# Sequence edits to a nanobody against a cyanobacterial plasmid stabilization protein

Target, a plasmid stabilization protein from Cyanophyceae: MQVEFRKTFKQDLRDIKDRKVLERIRAAIEEVENASSLLSVANVKSIQGHVGYYRIRIGDFRLGLYLDKSVVAFVRVLHRKEMYRYFP

Starting nanobody (VHH), numbered sequentially rather than by an antibody scheme: QVQLQESGGGLVQPGGSLTLSCAASGYTDSINTMGWFRQAPGKENEGVAAIIIIFNRTTYADSVKGRFTISRDNAKDTVYLRMNSLKPEDTAIYYCASKSSVKSIFGGFDYWGQGTQVTVSS

Predicted structure:
């Protein structure tokens, strides 16, 4: 699938210093790039009440996604405690 | 559309140093990985160094590890290749390239510069 990165995602990513977490995030993005549908990606769930919004679980972190047609926007990457507050 | 412009090539003695620059223009928000490639006469194009910008992660060909350094100016859409301890085998046309992918491999680059000649000779 085609991917793009929102400014908010790039900003969130700079705050993550754990190299193992960063590599897992990179690998998850690569998995989305290689996938033919978002539902085939590991640890993906839709966000209830928000059509087109999804999240990927990576340990204590969550990737916030928006799917428009066949383009996946990476919107946020937040700790699970913060994700509910700030995404969508 | 992305345009890439290399500069800094030239003639240098074995053991010398040279720094290449690549300036990106156009729709640079789509650039997530930049890299350097080279092609020597009679040889195939090979990856030299790449940086995945949003992860600040670098990758090098084994033949240049410890001698070459890729870096980026955060204030500009410019990447550099600092080449130290140059050998005759490093003689090639060096190309800058960019892609939107965050894959760490040297494949799938979308945009290419025109190239800059580096010649290492005694």

All structures and binding outcomes described here are computed predictions, not measurements.

Trial 1. D29A in CDR1, with S101P and K103F in CDR3, ranks far lower than the starting design, which remains the incumbent. In that design, binder S101 hydrogen-bonds to target E33, K103 lies against target E30 and hydrogen-bonds to N34, and D29 grazes target K10. Proline and phenylalanine cannot supply those side-chain hydrogen bonds, but the variant has no reliable predicted pose, so the cause is unresolved.

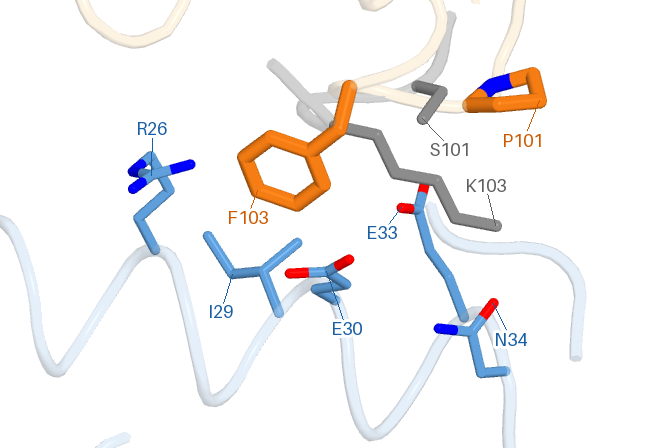
Binder edits K103F and S101P near target R26, I29, E30, E33 and N34, with old side chains in gray, new ones in orange and target residues in blue. Throughout, dashed lines are the polar contacts of just the one model drawn; the description keeps to bonds found in a majority of the models.

Trial 2. The CDR3 edits S101G and K103A together rank higher and are carried forward. G101 gives up the serine's hydrogen bond and only brushes target V3 and E33. A103 loses the bond to target N34, but sits against E30 and E33 and bonds to E33 through its backbone. Elsewhere, binder D29 gains a backbone hydrogen bond to target K10 and binder R57 settles against target R26, while binder V102 loses its backbone bond to R26. Smaller side chains may let CDR3 fit the target helix more closely, though neither edit is tested alone.

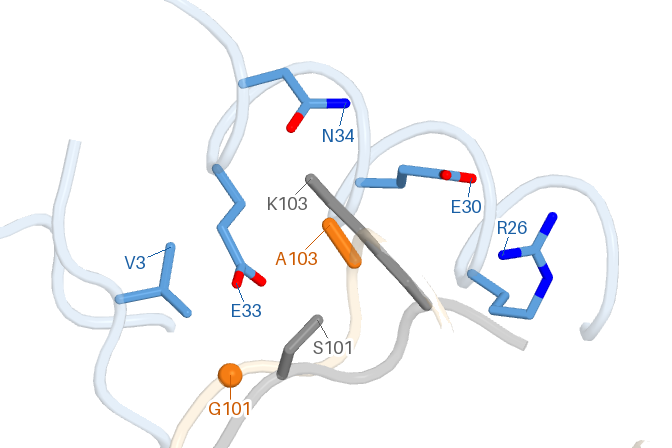
Binder edits K103A and S101G, with target V3, R26, E30, E33 and N34.

Trial 3. Combining F55I and R57E in CDR2 with V102F in CDR3 gives a far lower rank. In the incumbent, F55 covers a largely hydrophobic helical patch of target L13, I25, R26 and I29. R57 forms a salt bridge with target E23, and V102 rests on target F5 and I29. The variant cannot be placed with confidence. Repulsion between the new glutamate and E23, or crowding by the ring at 102, could contribute, but the edits cannot be separated.

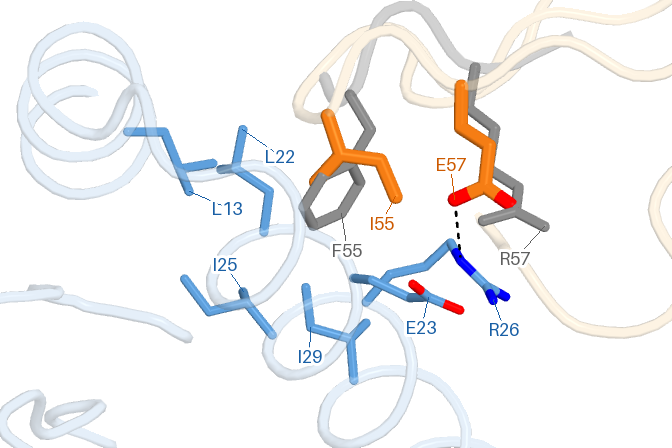
Binder edits F55I and R57E, with target L13, L22, E23, I25, R26 and I29.

Trial 4. N32V in CDR1 and F55S in CDR2 rank far below the incumbent. N32 ordinarily lies against target F5, on a strand, while F55 covers the patch around target L13 and I29. A small, polar serine is plausibly a poor partner for that patch. Without a dependable pose, however, the branched valine at 32 is equally hard to exclude as a cause.

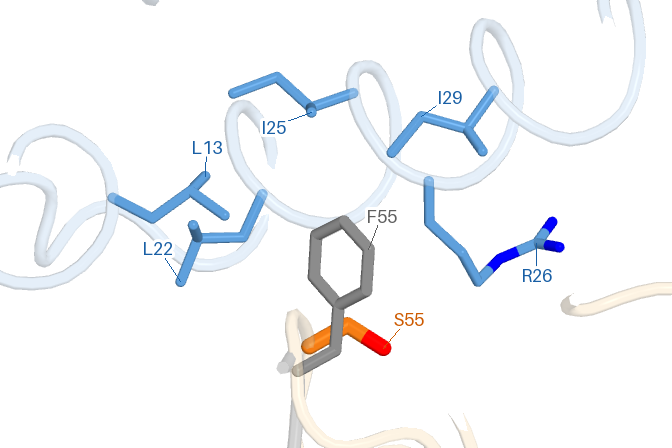
Binder edit F55S, with target L13, L22, I25, R26 and I29.

Trial 5. With I54V alone, in CDR2, the design ranks far lower. The isoleucine nestles against target F5, K10 and L13, where strand and helix meet. Valine, one carbon smaller, loses F5 and makes only glancing contact with K10 and L13. This site appears to need a side chain with enough reach as well as hydrophobic character.

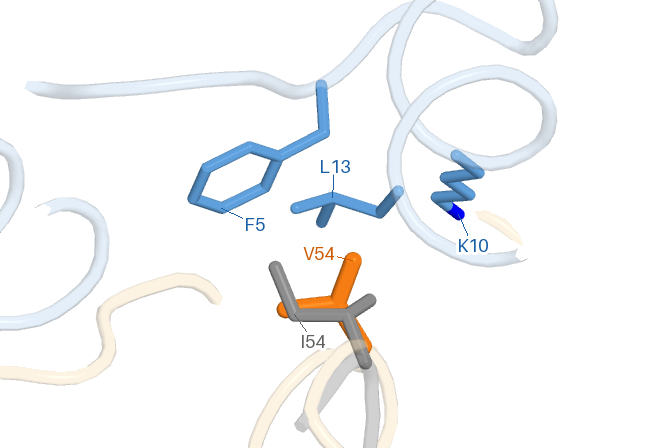
Binder edit I54V, with target F5, K10 and L13.

Trial 6. D29F in CDR1, paired with S104G in CDR3, ranks far lower. F29 keeps the backbone hydrogen bond to target K10, while G104 loses the serine's light contact with target E30 and N34. The pose shifts, and binder R57 no longer rests against target R26. Removing a negative charge near the target's lysines or making CDR3 more flexible might each unsettle the arrangement.

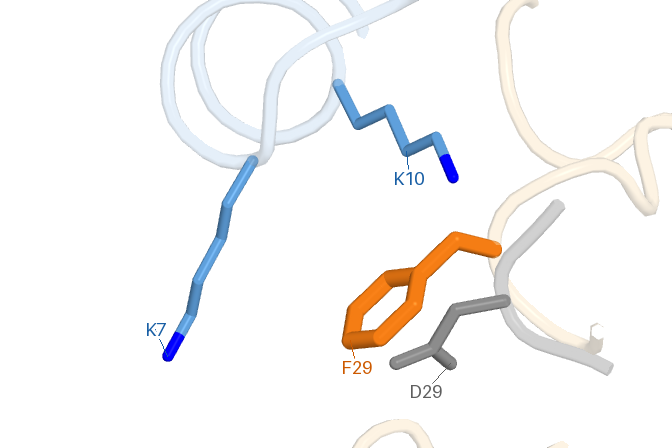
Binder edit D29F, with target K7 and K10.

Trial 7. I54L in CDR2 and S104K in CDR3 leave the rank about level, and the incumbent stays. Leucine maintains the isoleucine's contacts with target F5, K10 and L13. K104 only skims target N34, where serine also reached E30, and binder N32 gains a hydrogen bond to target K10. Set beside trial 5, this suggests that size matters more than branching pattern at 54, although the edit at 104 could mask a difference.

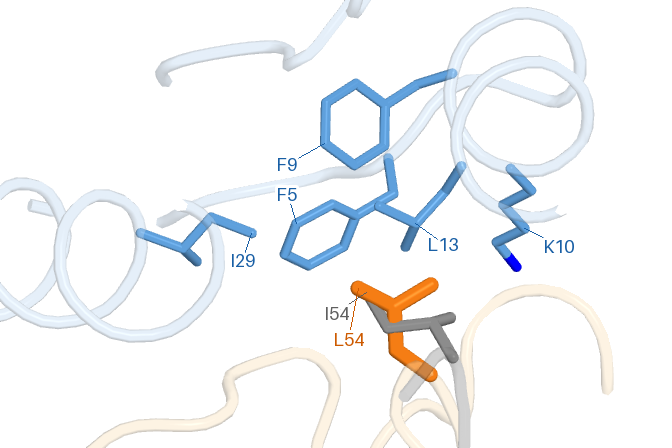
Binder edit I54L, with target F5, F9, K10, L13 and I29.

Trial 8. The CDR2 pair I52A and F55H ranks far lower. I52 has only marginal contact with target R26, though it could help support its own loop. Histidine keeps a ring at 55 but offers a more polar one to target L13, I25 and I29. No trustworthy pose emerges to distinguish these explanations.

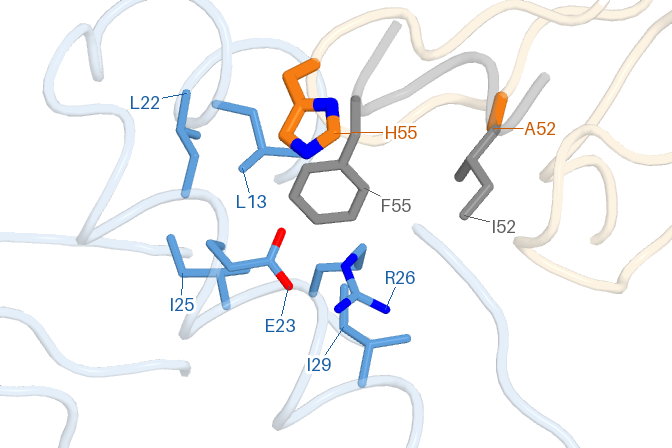
Binder edits F55H and I52A, with target L13, L22, E23, I25, R26 and I29.

Trial 9. A variant carrying I54V and R57N in CDR2 and G101S in CDR3 ranks far lower. V54 holds on to target K10 but loses F5 and L13. N57 forfeits the salt bridge to target E23 and finds no lasting contact. S101 restores its hydrogen bond to target E33, yet binder A103 loses its packing against E33 and binder D29 its backbone bond to K10. Since I54V causes a large drop by itself, it may account for much of this one.

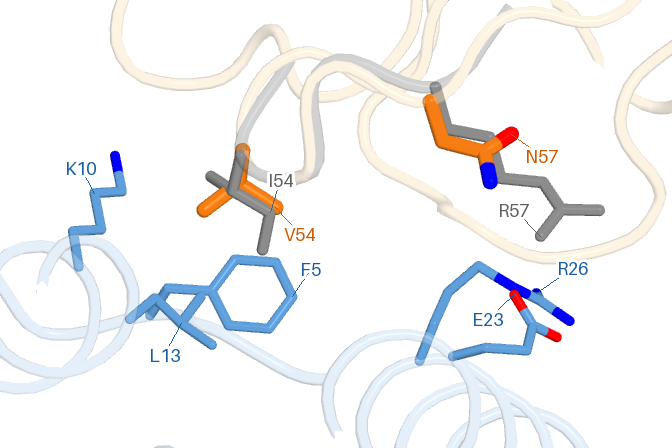
Binder edits I54V and R57N, with target F5, K10, L13, E23 and R26.

Trial 10. The single CDR3 edit A103Y ranks far lower. Tyrosine retains the alanine's packing against target E30 and E33 and its backbone bond to E33, and also reaches N34. The contacts do not explain the drop. A bulky ring may simply suit this polar helix face poorly, and a wider footprint does not guarantee better predicted binding.

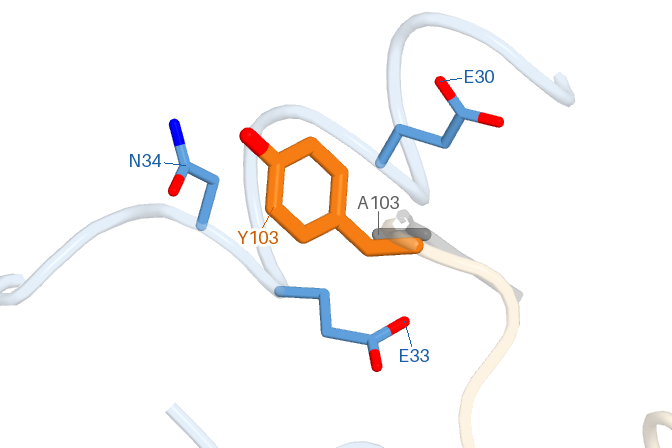
Binder edit A103Y, with target E30, E33 and N34.

Trial 11. Made together, F55L in CDR2 and G101K and V102N in CDR3 rank far lower. Leucine keeps position 55 hydrophobic, but lysine adds bulk where glycine lay near target V3 and E33. Asparagine places a polar amide where valine met target F5 and I29. Either CDR3 edit could be disruptive, but the pose is too uncertain to assign the loss.

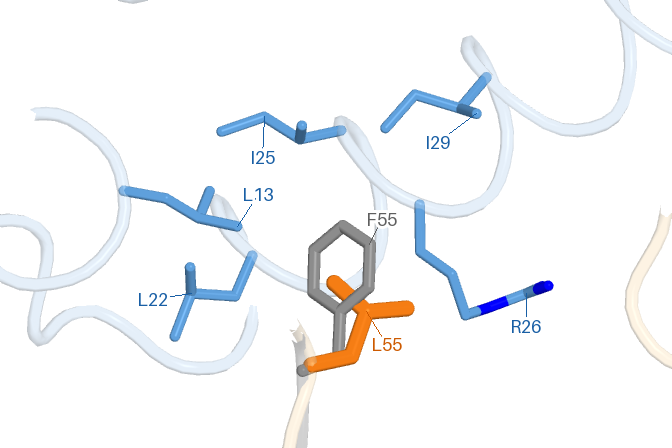
Binder edit F55L, with the variant overlaid on the earlier design's pose beside target L13, L22, I25, R26 and I29.

Trial 12. N32A in CDR1, R57I in CDR2 and S100P in CDR3 rank higher, and this variant becomes the incumbent. A32 still lies against target F5. I57 gives up the salt bridge to target E23 and only grazes R26, but the edit also removes a positive charge from beside that arginine. P100 lightly contacts target V3 as well as F5, and binder D29 gains a salt bridge with target K7. Relief of repulsion, a stiffer CDR3 and the new ion pair may all help, and no single edit can be credited.

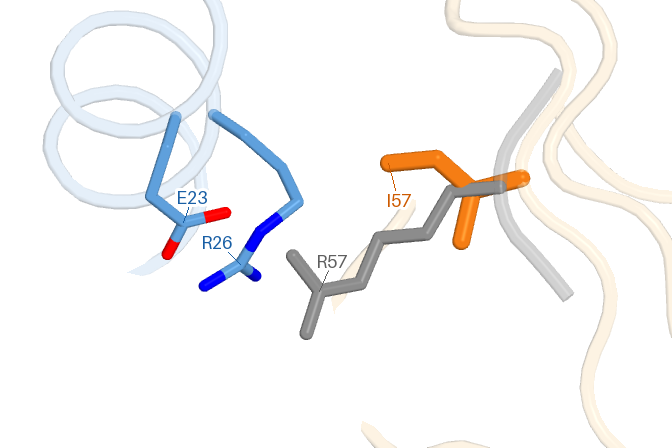
Binder edit R57I, with target E23 and R26.

Trial 13. On its own, F55V in CDR2 ranks about the same and is not kept. Valine stays against target L13 and R26 but loses the ring's contacts with L22, I25 and I29. Binder I52 and I57 now lean on target R26, and binder V102 on E30, while I54 loses target L13 and V102 loses F5. This redistribution may compensate for the smaller side chain. An aromatic ring is thus not essential here, so the earlier drops cannot simply be attributed to losing F55.

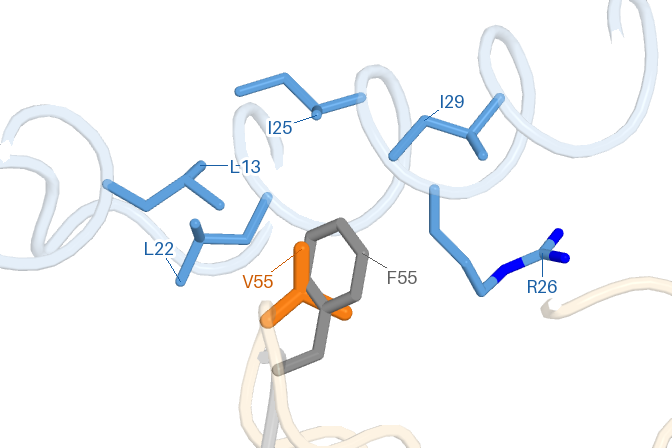
Binder edit F55V, with target L13, L22, I25, R26 and I29.

Trial 14. V102I in CDR3 ranks higher and is adopted. Isoleucine preserves the valine's contacts with target F5 and I29 and its backbone hydrogen bond to E33, and extends to E30. The extra carbon probably fills the space between strand and helix more completely while keeping the same branched, nonpolar character.

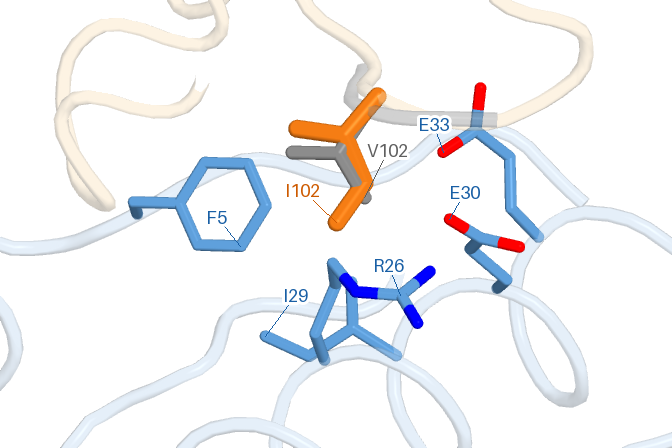
Binder edit V102I, with target F5, R26, I29, E30 and E33.

Trial 15. The lone CDR1 edit D29L ranks far lower. The aspartate forms a salt bridge with target K7 and a backbone hydrogen bond to K10, whereas leucine loses both and merely brushes K10. The effect reaches CDR3, where I102 loses target F5, and A103 loses both its packing against target E30 and its backbone bond to E33. An acidic residue beside these lysines appears to help seat the whole interface.

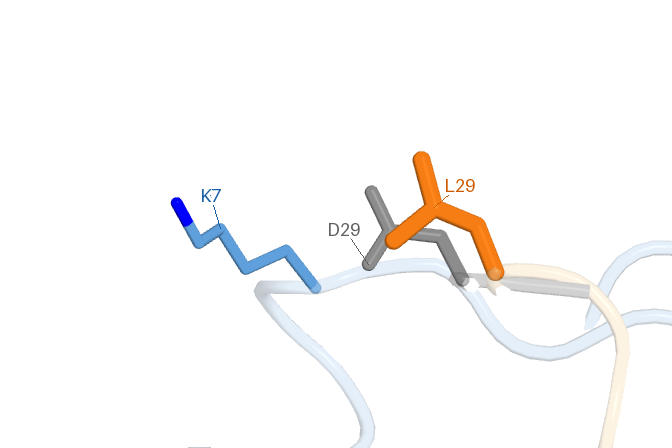
Binder edit D29L, with target K7.

Trial 16. After P100T in CDR3, the rank is essentially unchanged and proline is retained. Threonine makes the same faint contacts with target V3 and F5 and adds one with Q2. The position appears peripheral, and proline's rigidity is not required in this background.

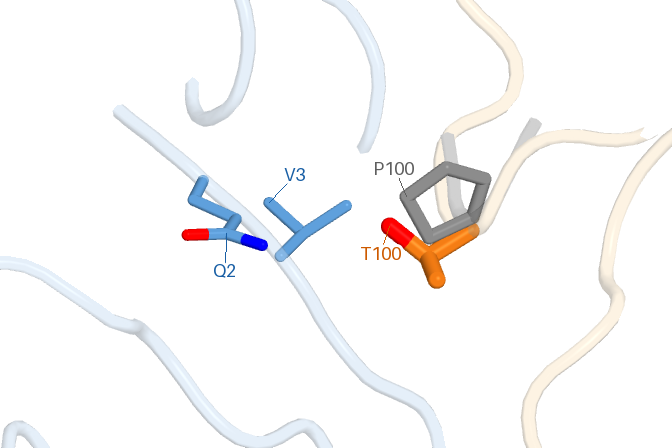
Binder edit P100T, with target Q2 and V3.

Trial 17. I54A in CDR2, with P100V and G101Y in CDR3, ranks far lower. Alanine has even less reach toward target F5, K10 and L13 than the valine of trial 5. Valine alters a lightly engaged position at 100, and tyrosine introduces a large ring where glycine lay near target V3 and E33. The prediction settles on no credible pose, so an underfilled site at 54 and crowding at 101 remain inferences.

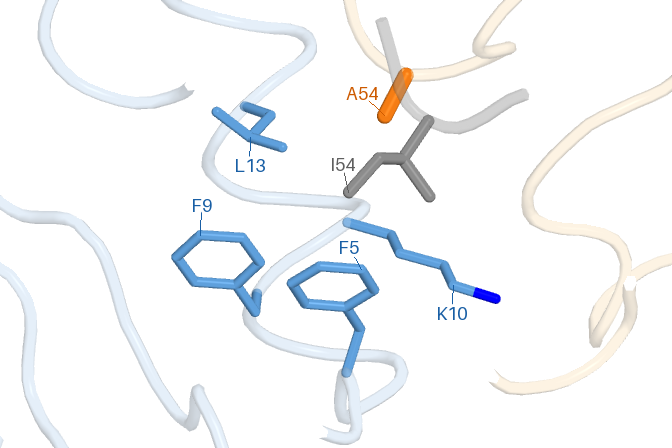
Binder edit I54A, with target F5, F9, K10 and L13.

The best design overall comes from trial 14 and carries N32A, R57I, S100P, S101G, V102I and K103A. It ranks far higher than the starting design, and its interface is predicted with confidence.

Final nanobody: QVQLQESGGGLVQPGGSLTLSCAASGYTDSIATMGWFRQAPGKENEGVAAIIIIFNITTYADSVKGRFTISRDNAKDTVYLRMNSLKPEDTAIYYCASKPGIASIFGGFDYWGQGTQVTVSS

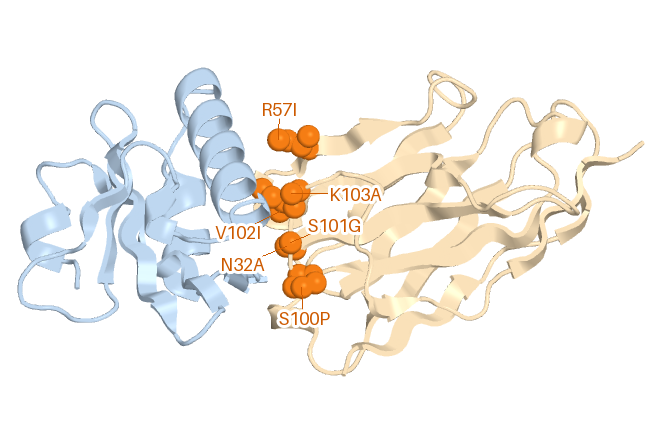
The final complex, with the target in pale blue, the binder in pale orange and side chains that differ from the start as orange spheres.

The predictions favor a binder that covers the hydrophobic surface of target F5, L13, I25 and I29 with well-sized nonpolar side chains. Binder position 54 prefers isoleucine, with leucine apparently tolerated, and 102 does better with isoleucine than valine. Phenylalanine at 55 spans the helical patch, though valine ranks similarly, and alanine at 32 suffices against target F5.

At the polar edges, the predictions favor aspartate at binder position 29, facing target K7 and K10, and backbone hydrogen bonds from 102 and 103 to target E33. Glycine at 101 and alanine at 103 suit that arrangement as a pair. Position 100 accepts proline or threonine, and the salt bridge from 57 to target E23 is dispensable. The clearest changes to avoid are shortening 54, replacing the acid at 29 with a hydrophobic residue and placing a bulky aromatic such as tyrosine at 103.